User: Which surface does this 76-residue minibinder cover on the MI domain of Arabidopsis thaliana MA3 domain-containing translation regulatory factor 3?

Target: DAKDKISNLLEEYESSGLVSEACKCIHELGMPFFNHEVVKKALVMGMEKKKDKMMLDLLQESFSEGLITTNQMTKGFTRVKDGLEDLALDIPNAKEKFNDYVEYGKKNGWVSSSFLTSLTE

Starting binder: NTKEKQEILRFLAENMDAVLYLMRQLQAQGKSSDQIVEIVKGQAVQYMEHVRGEKFSKDLKKFLKRQLKKILKALQ

Folding the sequences together gives this model.
């Protein structure tokens, strides 16, 4: 199942730290309809395991290689946003971390400069 | 039916990046046009049925196949 394969891929990356190997695995997986799941799980793992830089580095390399498109980035970020209240129950600073992730994504062109982190301003 | 065909067309428009990426990847691997269409169709159907929670009919899968053939021809 695609979600399981993506989870395994990210767990291997967390252990290895090898960005190019992880990107190769995303490419070889050949499931671009599901790349937003890679984005979502990477962001959540970054928050949960306090490995923000490691996960953002993977997303940036995947983006720069054209492996994950702006469309899939936006879908993944939106999925995290939609579940943010639940994440905040387990991760105290989840909302602040997500805001930081969105700003990083805007700076690097992953998402539109008008991407909304919440409906309140 | 017309509503479900419109759903397929909307899906393709919203996910054209994934369709084109996969088609190009399979072309680089030397897959034939028939192989490319079947693989892309299989992944698209799997994804759409997961999202909507119900299976597509055989007729709708044939409609999707015809659309993917048109997309692949335009890509070449």
């Amino acid at each position: 199942d695609a979600k399981d394969k993506i989870s395994n891929l990210l767990e291997e990356y967390e252990s290895s730290g090898l960005v190019s190997e992880a990107c190769k695995c995303i490419h070889e997986l050949g499931m671009p309809f599901f790349n937003h799941e890679v984005v979502k799980k990477a962001l959540v793992m970054g928050m949960e395991k306090k490995k923000d830089k490691m996960m953002l580095d993977l997303l940036q390399e995947s983006f720069s290689e054209g492996l994950i498109t702006t469309n899939q980035m936006t879908k993944g970020f939106t999925r995290v946003k939609d579940g943010l209240e639940d994440l905040a129950l387990d991760i105290p600073n989840a909302k602040e971390k997500f805001n930081d992730y969105v700003e990083y994504g805007k700076k690097n062109g992953w998402v539109s400069s008008s991407f909304l982190t919440s409906l309140t301003e | 039916n017309t509503k479900e065909k419109q759903e397929i067309l909307r899906f393709l428009a919203e996910n054209m990046d994934a369709v084109l990426y996969l088609m190009r990847q399979l072309q680089a691997q030397g897959k034939s046009s028939d192989q490319i269409v079947e693989i892309v169709k299989g992944q698209a159907v799997q994804y759409m049925e997961h999202v909507r929670g119900e299976k597509f009919s055989k007729d709708l899968k044939k409609f999707l196949k015809r659309q993917l053939k048109k997309i692949l021809k335009a890509l070449q």

Reply: It covers a hydrophobic patch formed by the target's Pro32, Phe33 and Phe34, with a polar rim including His27, His36, Thr69, Asn71 and Lys75. The binder's first two helices make the contacts. All structures and binding effects here are a prediction model's plausible guesses, not measurements.

User: Describe how the A44I candidate binds compared with the start, our initial template.

Reply: Ala44, in the binder's second helix, rests against target Phe33. The candidate is predicted to bind far more weakly. No reliable bound arrangement emerges, perhaps because a beta-branched side chain fits poorly here.

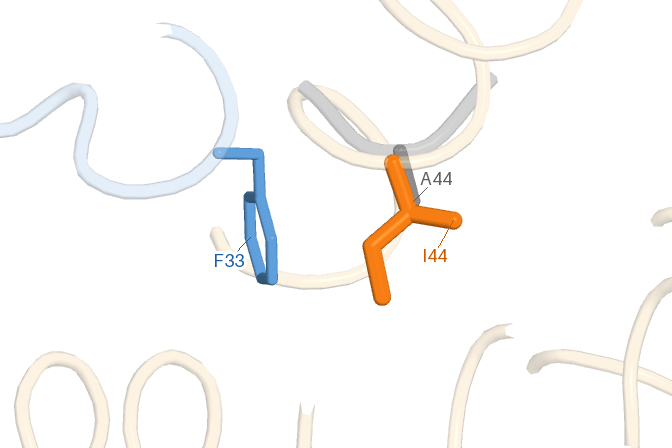
A44I is shown with the old side chain in gray, the new one in orange and target Phe33 in blue. Only one of the repeated predictions is pictured each time, with dashes for its possible hydrogen bonds; the text goes by what most predictions agree on, which may be fewer bonds.

User: Is A18V/L26Y an upgrade over the template?

Reply: In the first helix, Ala18 touches target Pro32 and Phe33, while Leu26 has no consistent partner. Yes, it's a predicted upgrade, and becomes the template. Val18 keeps both contacts and Tyr26 gains none, while binder Leu22 now reaches Phe33. Valine may fill the patch better, but neither mutation is tested alone.

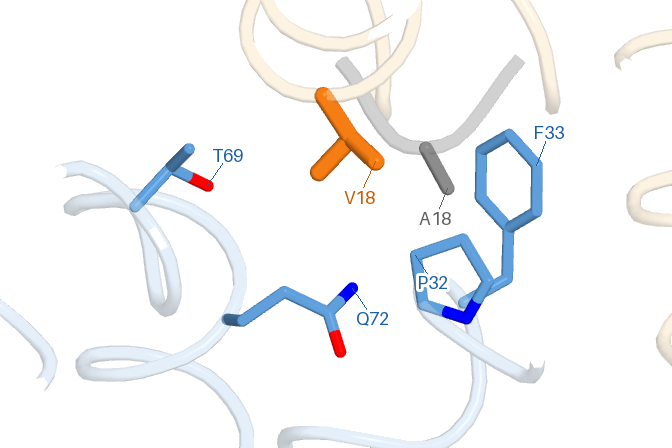
A18V is shown with target Pro32, Phe33, Thr69 and Gln72.

User: Does Q46N strengthen or weaken the complex?

Reply: Gln46, in the second helix, lies against target Met31 and Phe34. The mutation is expected to do neither, so the template stays. The shorter asparagine only grazes Phe34, suggesting that this packing contributes little.

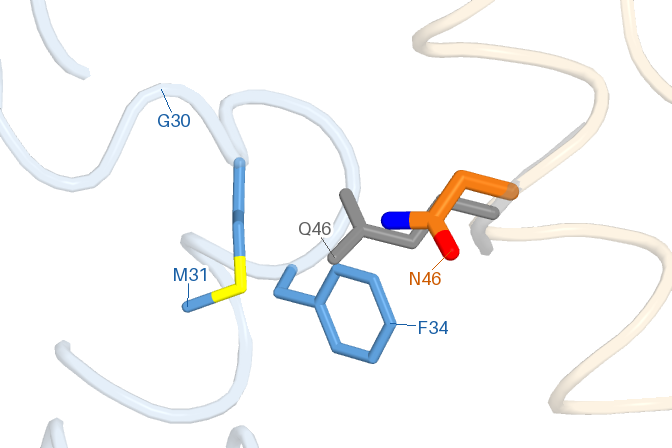
Q46N is shown with target Gly30, Met31 and Phe34.

User: How does Y47M/H50W bind compared with the template?

Reply: In the second helix, Tyr47 contacts target Phe33, Phe34 and His36 and hydrogen-bonds to His36 and Lys75; binder His50 touches Phe34. Predicted binding is far weaker. Met47 keeps the packing partners without those bonds, and Trp50 adds target Lys3, His36 and Glu37. Losing tyrosine, adding tryptophan's bulk, or both could be responsible.

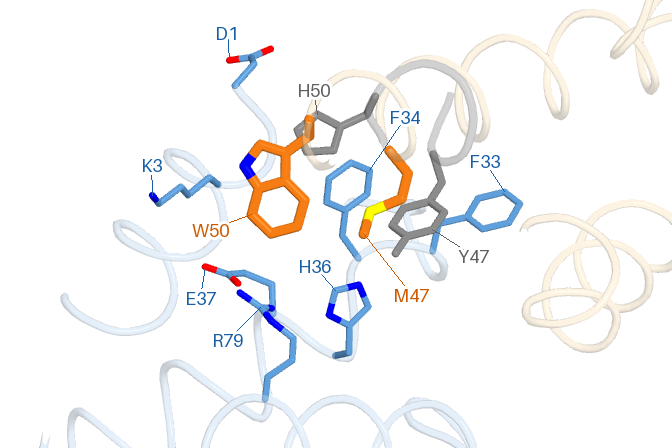
Y47M/H50W is shown with target residues including Lys3, Phe33, Phe34, His36 and Glu37.

User: Is Y47I an upgrade?

Reply: This replaces only the tyrosine lying against target Phe33, Phe34 and His36. No, it's a large predicted downgrade. No convincing complex forms, possibly because isoleucine cannot reproduce the ring's reach and flat face.

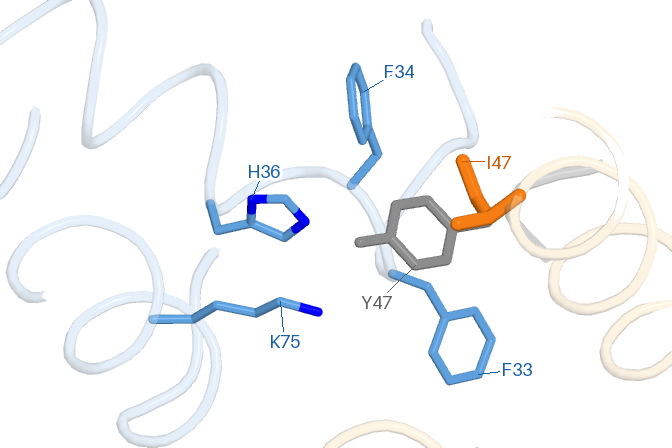
Y47I is shown with target Phe33, Phe34, His36 and Lys75.

User: Does D17T strengthen or weaken the complex?

Reply: Asp17, in the first helix, touches and hydrogen-bonds to target Thr69. The mutation weakens the modelled complex. Threonine instead leans on target Asn71, and the bond from binder Glu14's backbone to Asn71 disappears. Aspartate's carboxylate probably suits these hydrogen-bond donors better.

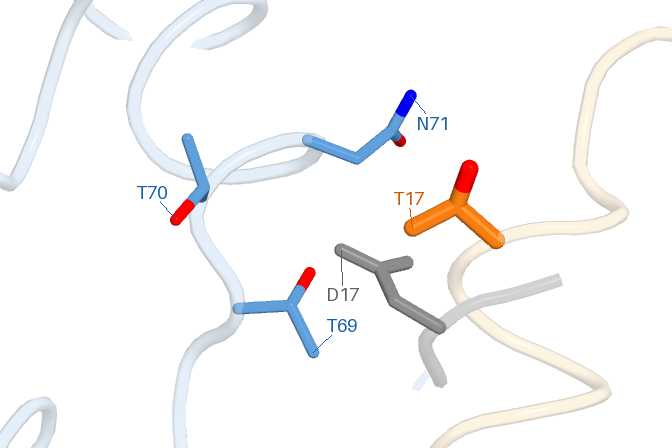
D17T is shown with target Thr69, Thr70 and Asn71.

User: Describe how Q46E binds compared with the template.

Reply: Binder Gln46 sits against target Met31 and Phe34. The candidate is predicted to bind about as well, and the template stays. Of those contacts, glutamate keeps only Met31, so the position seems to tolerate both charge and reduced packing.

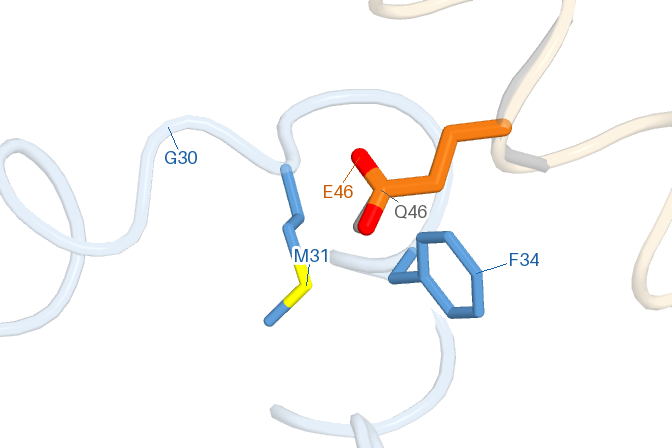
Q46E is shown with target Gly30, Met31 and Phe34.

User: Is H50L an upgrade?

Reply: Binder His50 rests on target Phe34. No, it's a computed downgrade. Leucine still touches Phe34, but binder Gln46 no longer does, and binder Asn15 loses a hydrogen bond to target Gln72. A small, flat, polar ring may fit this edge better.

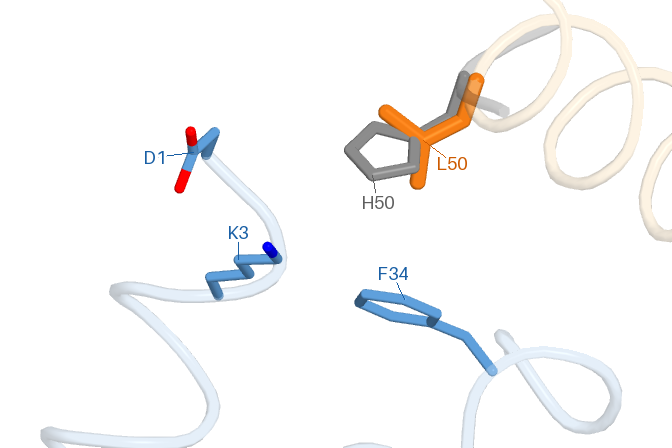
H50L is shown with target Asp1, Lys3 and Phe34.

User: Does Q25E strengthen or weaken the complex?

Reply: Gln25, in the first helix, has no lasting target contact in this template. The mutation is predicted to strengthen the complex slightly, and is carried forward. Glu25 hydrogen-bonds to target His27, plausibly because a carboxylate is a stronger acceptor than an amide.

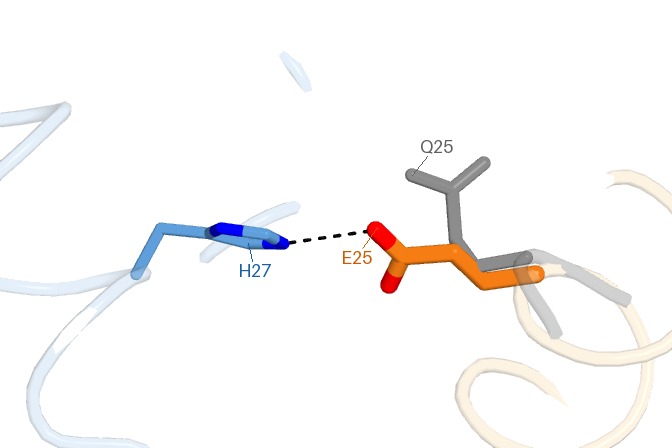
Q25E is shown with target His27.

User: How does A44F/Q46L bind compared with the template?

Reply: Binder Ala44 meets target Phe33, and binder Gln46 meets target Met31 and Phe34. The candidate is expected to bind more weakly. Both replacements keep those partners, but binder Phe11 loses its contact with Phe33. Crowding at position 44 would fit the A44I result, although this pair leaves the cause open.

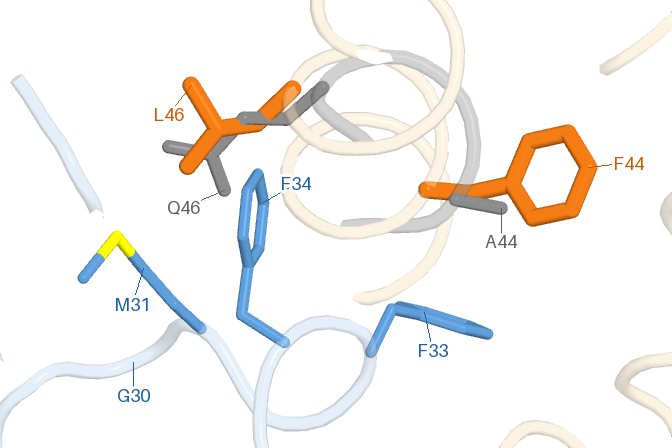
A44F/Q46L is shown with target Gly30, Met31, Phe33 and Phe34.

User: Is Y21K an upgrade?

Reply: Tyr21, in the first helix, touches only target Gly66 in this template. Yes, it's a large predicted upgrade, and becomes the template. Lys21 lies against target Thr69, and binder Asp17 now bonds to target Asn71's side chain instead of its backbone. Attraction to nearby target Glu65 might help, but the contacts alone don't explain so large a gain.

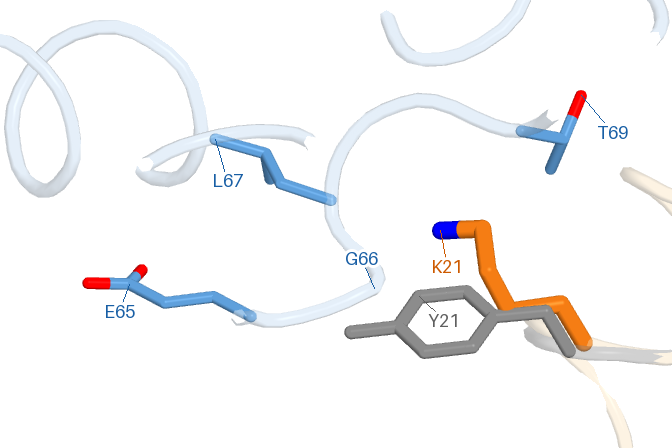
Y21K is shown with target Glu65, Gly66, Leu67 and Thr69.

User: Does F11N/Q46I strengthen or weaken the complex?

Reply: Phe11, in the first helix, contacts target Phe33, while binder Gln46 contacts target Met31 and Phe34. The prediction is neither, so the template stays. Asn11 has no regular partner, and Ile46 retains Phe34. Binder Tyr47 loses both hydrogen bonds, but new ones from binder Glu14 and Asn15 to the polar rim may compensate.

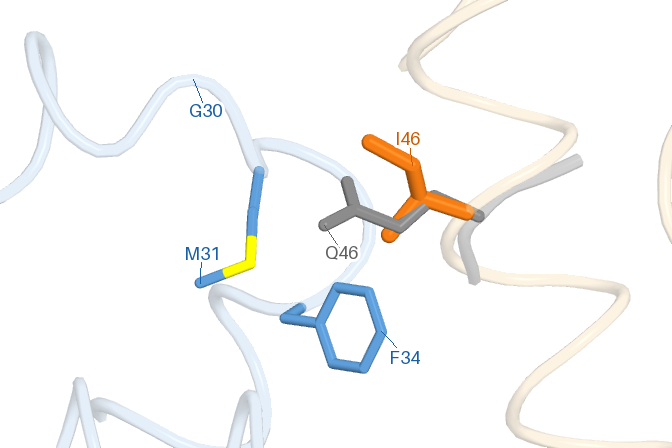
Q46I is shown with target Gly30, Met31 and Phe34.

User: Describe how Y47P binds compared with the template.

Reply: Binder Tyr47 spans target Phe33, Phe34, His36 and Lys75. Modelled binding is far weaker. Proline reaches only Phe34, and binder Gln46 and His50 both lose that contact. Besides removing the aromatic ring, proline probably distorts the helix.

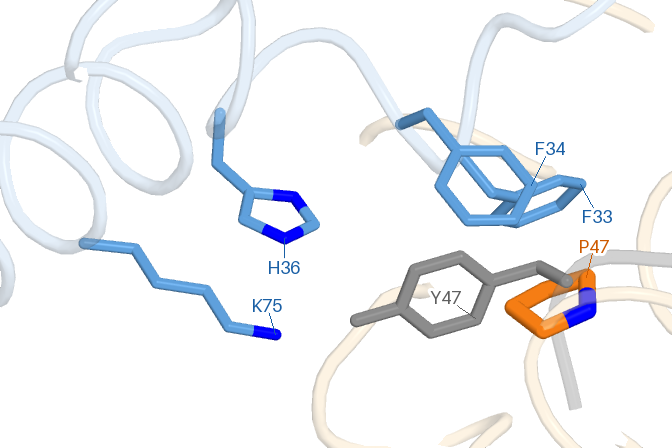
Y47P is shown with target Phe33, Phe34, His36 and Lys75.

User: Is Y47L an upgrade?

Reply: The same tyrosine covers both target phenylalanines and bonds to target His36 and Lys75. No, it's predicted to be a steep downgrade. No dependable binding geometry emerges. Leucine suits helices, so hydrophobicity and helix preference appear insufficient here.

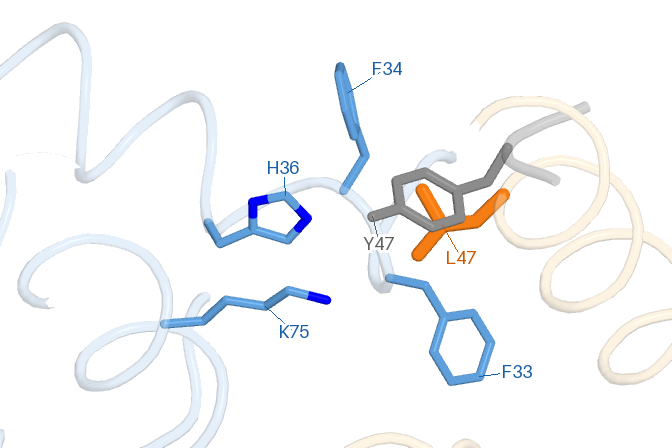
Y47L is shown with target Phe33, Phe34, His36 and Lys75.

User: Does E25R strengthen or weaken the complex?

Reply: Binder Glu25 hydrogen-bonds to target His27. The mutation weakens the predicted complex. Arginine also bonds to His27 and lies against it, while binder Asp17 loses its packing with target Asn71. The histidine may prefer an acidic partner, though the contacts don't settle this.

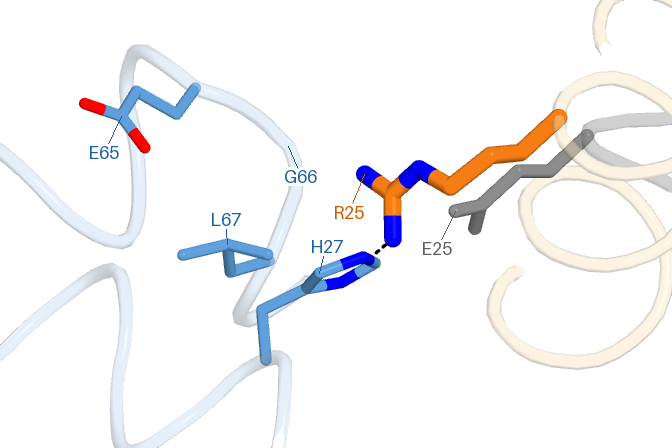
E25R is shown with target His27, Glu65, Gly66 and Leu67.

User: Which candidate ranks highest overall?

Reply: It carries A18V/Y21K/Q25E/L26Y and is predicted to bind far better than the start.

Sequence: NTKEKQEILRFLAENMDVVLKLMREYQAQGKSSDQIVEIVKGQAVQYMEHVRGEKFSKDLKKFLKRQLKKILKALQ

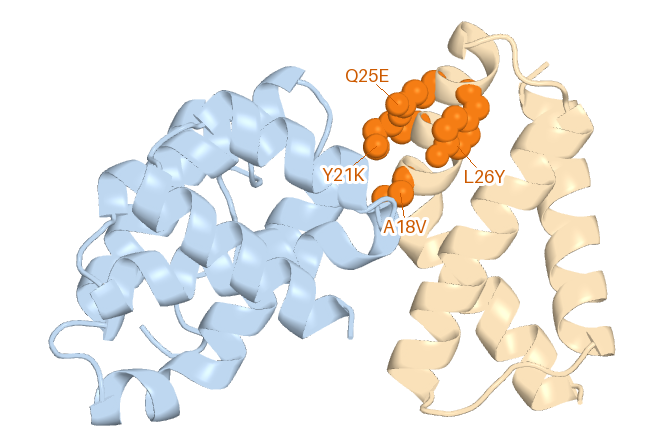
The whole complex shows the target in pale blue, the binder in pale orange and the mutated side chains as orange spheres.

User: What does this target want from a binder?

Reply: The predictions favor covering target Pro32 and Phe33 with hydrophobic side chains such as binder Val18, Val19 and Leu22, beside a small Ala44. Binder Tyr47 appears central, offering an aromatic ring to the patch and a hydroxyl to the rim, with His50 alongside on target Phe34.

At the rim, they favor binder Asp17 for hydrogen bonds to target Thr69 and Asn71, lysine strongly over tyrosine at binder position 21, and, mildly, glutamate at 25 facing target His27. Binder position 46 seems tolerant, and 11 may be too. The predictions argue against bulk at 44, aliphatic residues or proline at 47, threonine at 17, leucine at 50 and arginine at 25.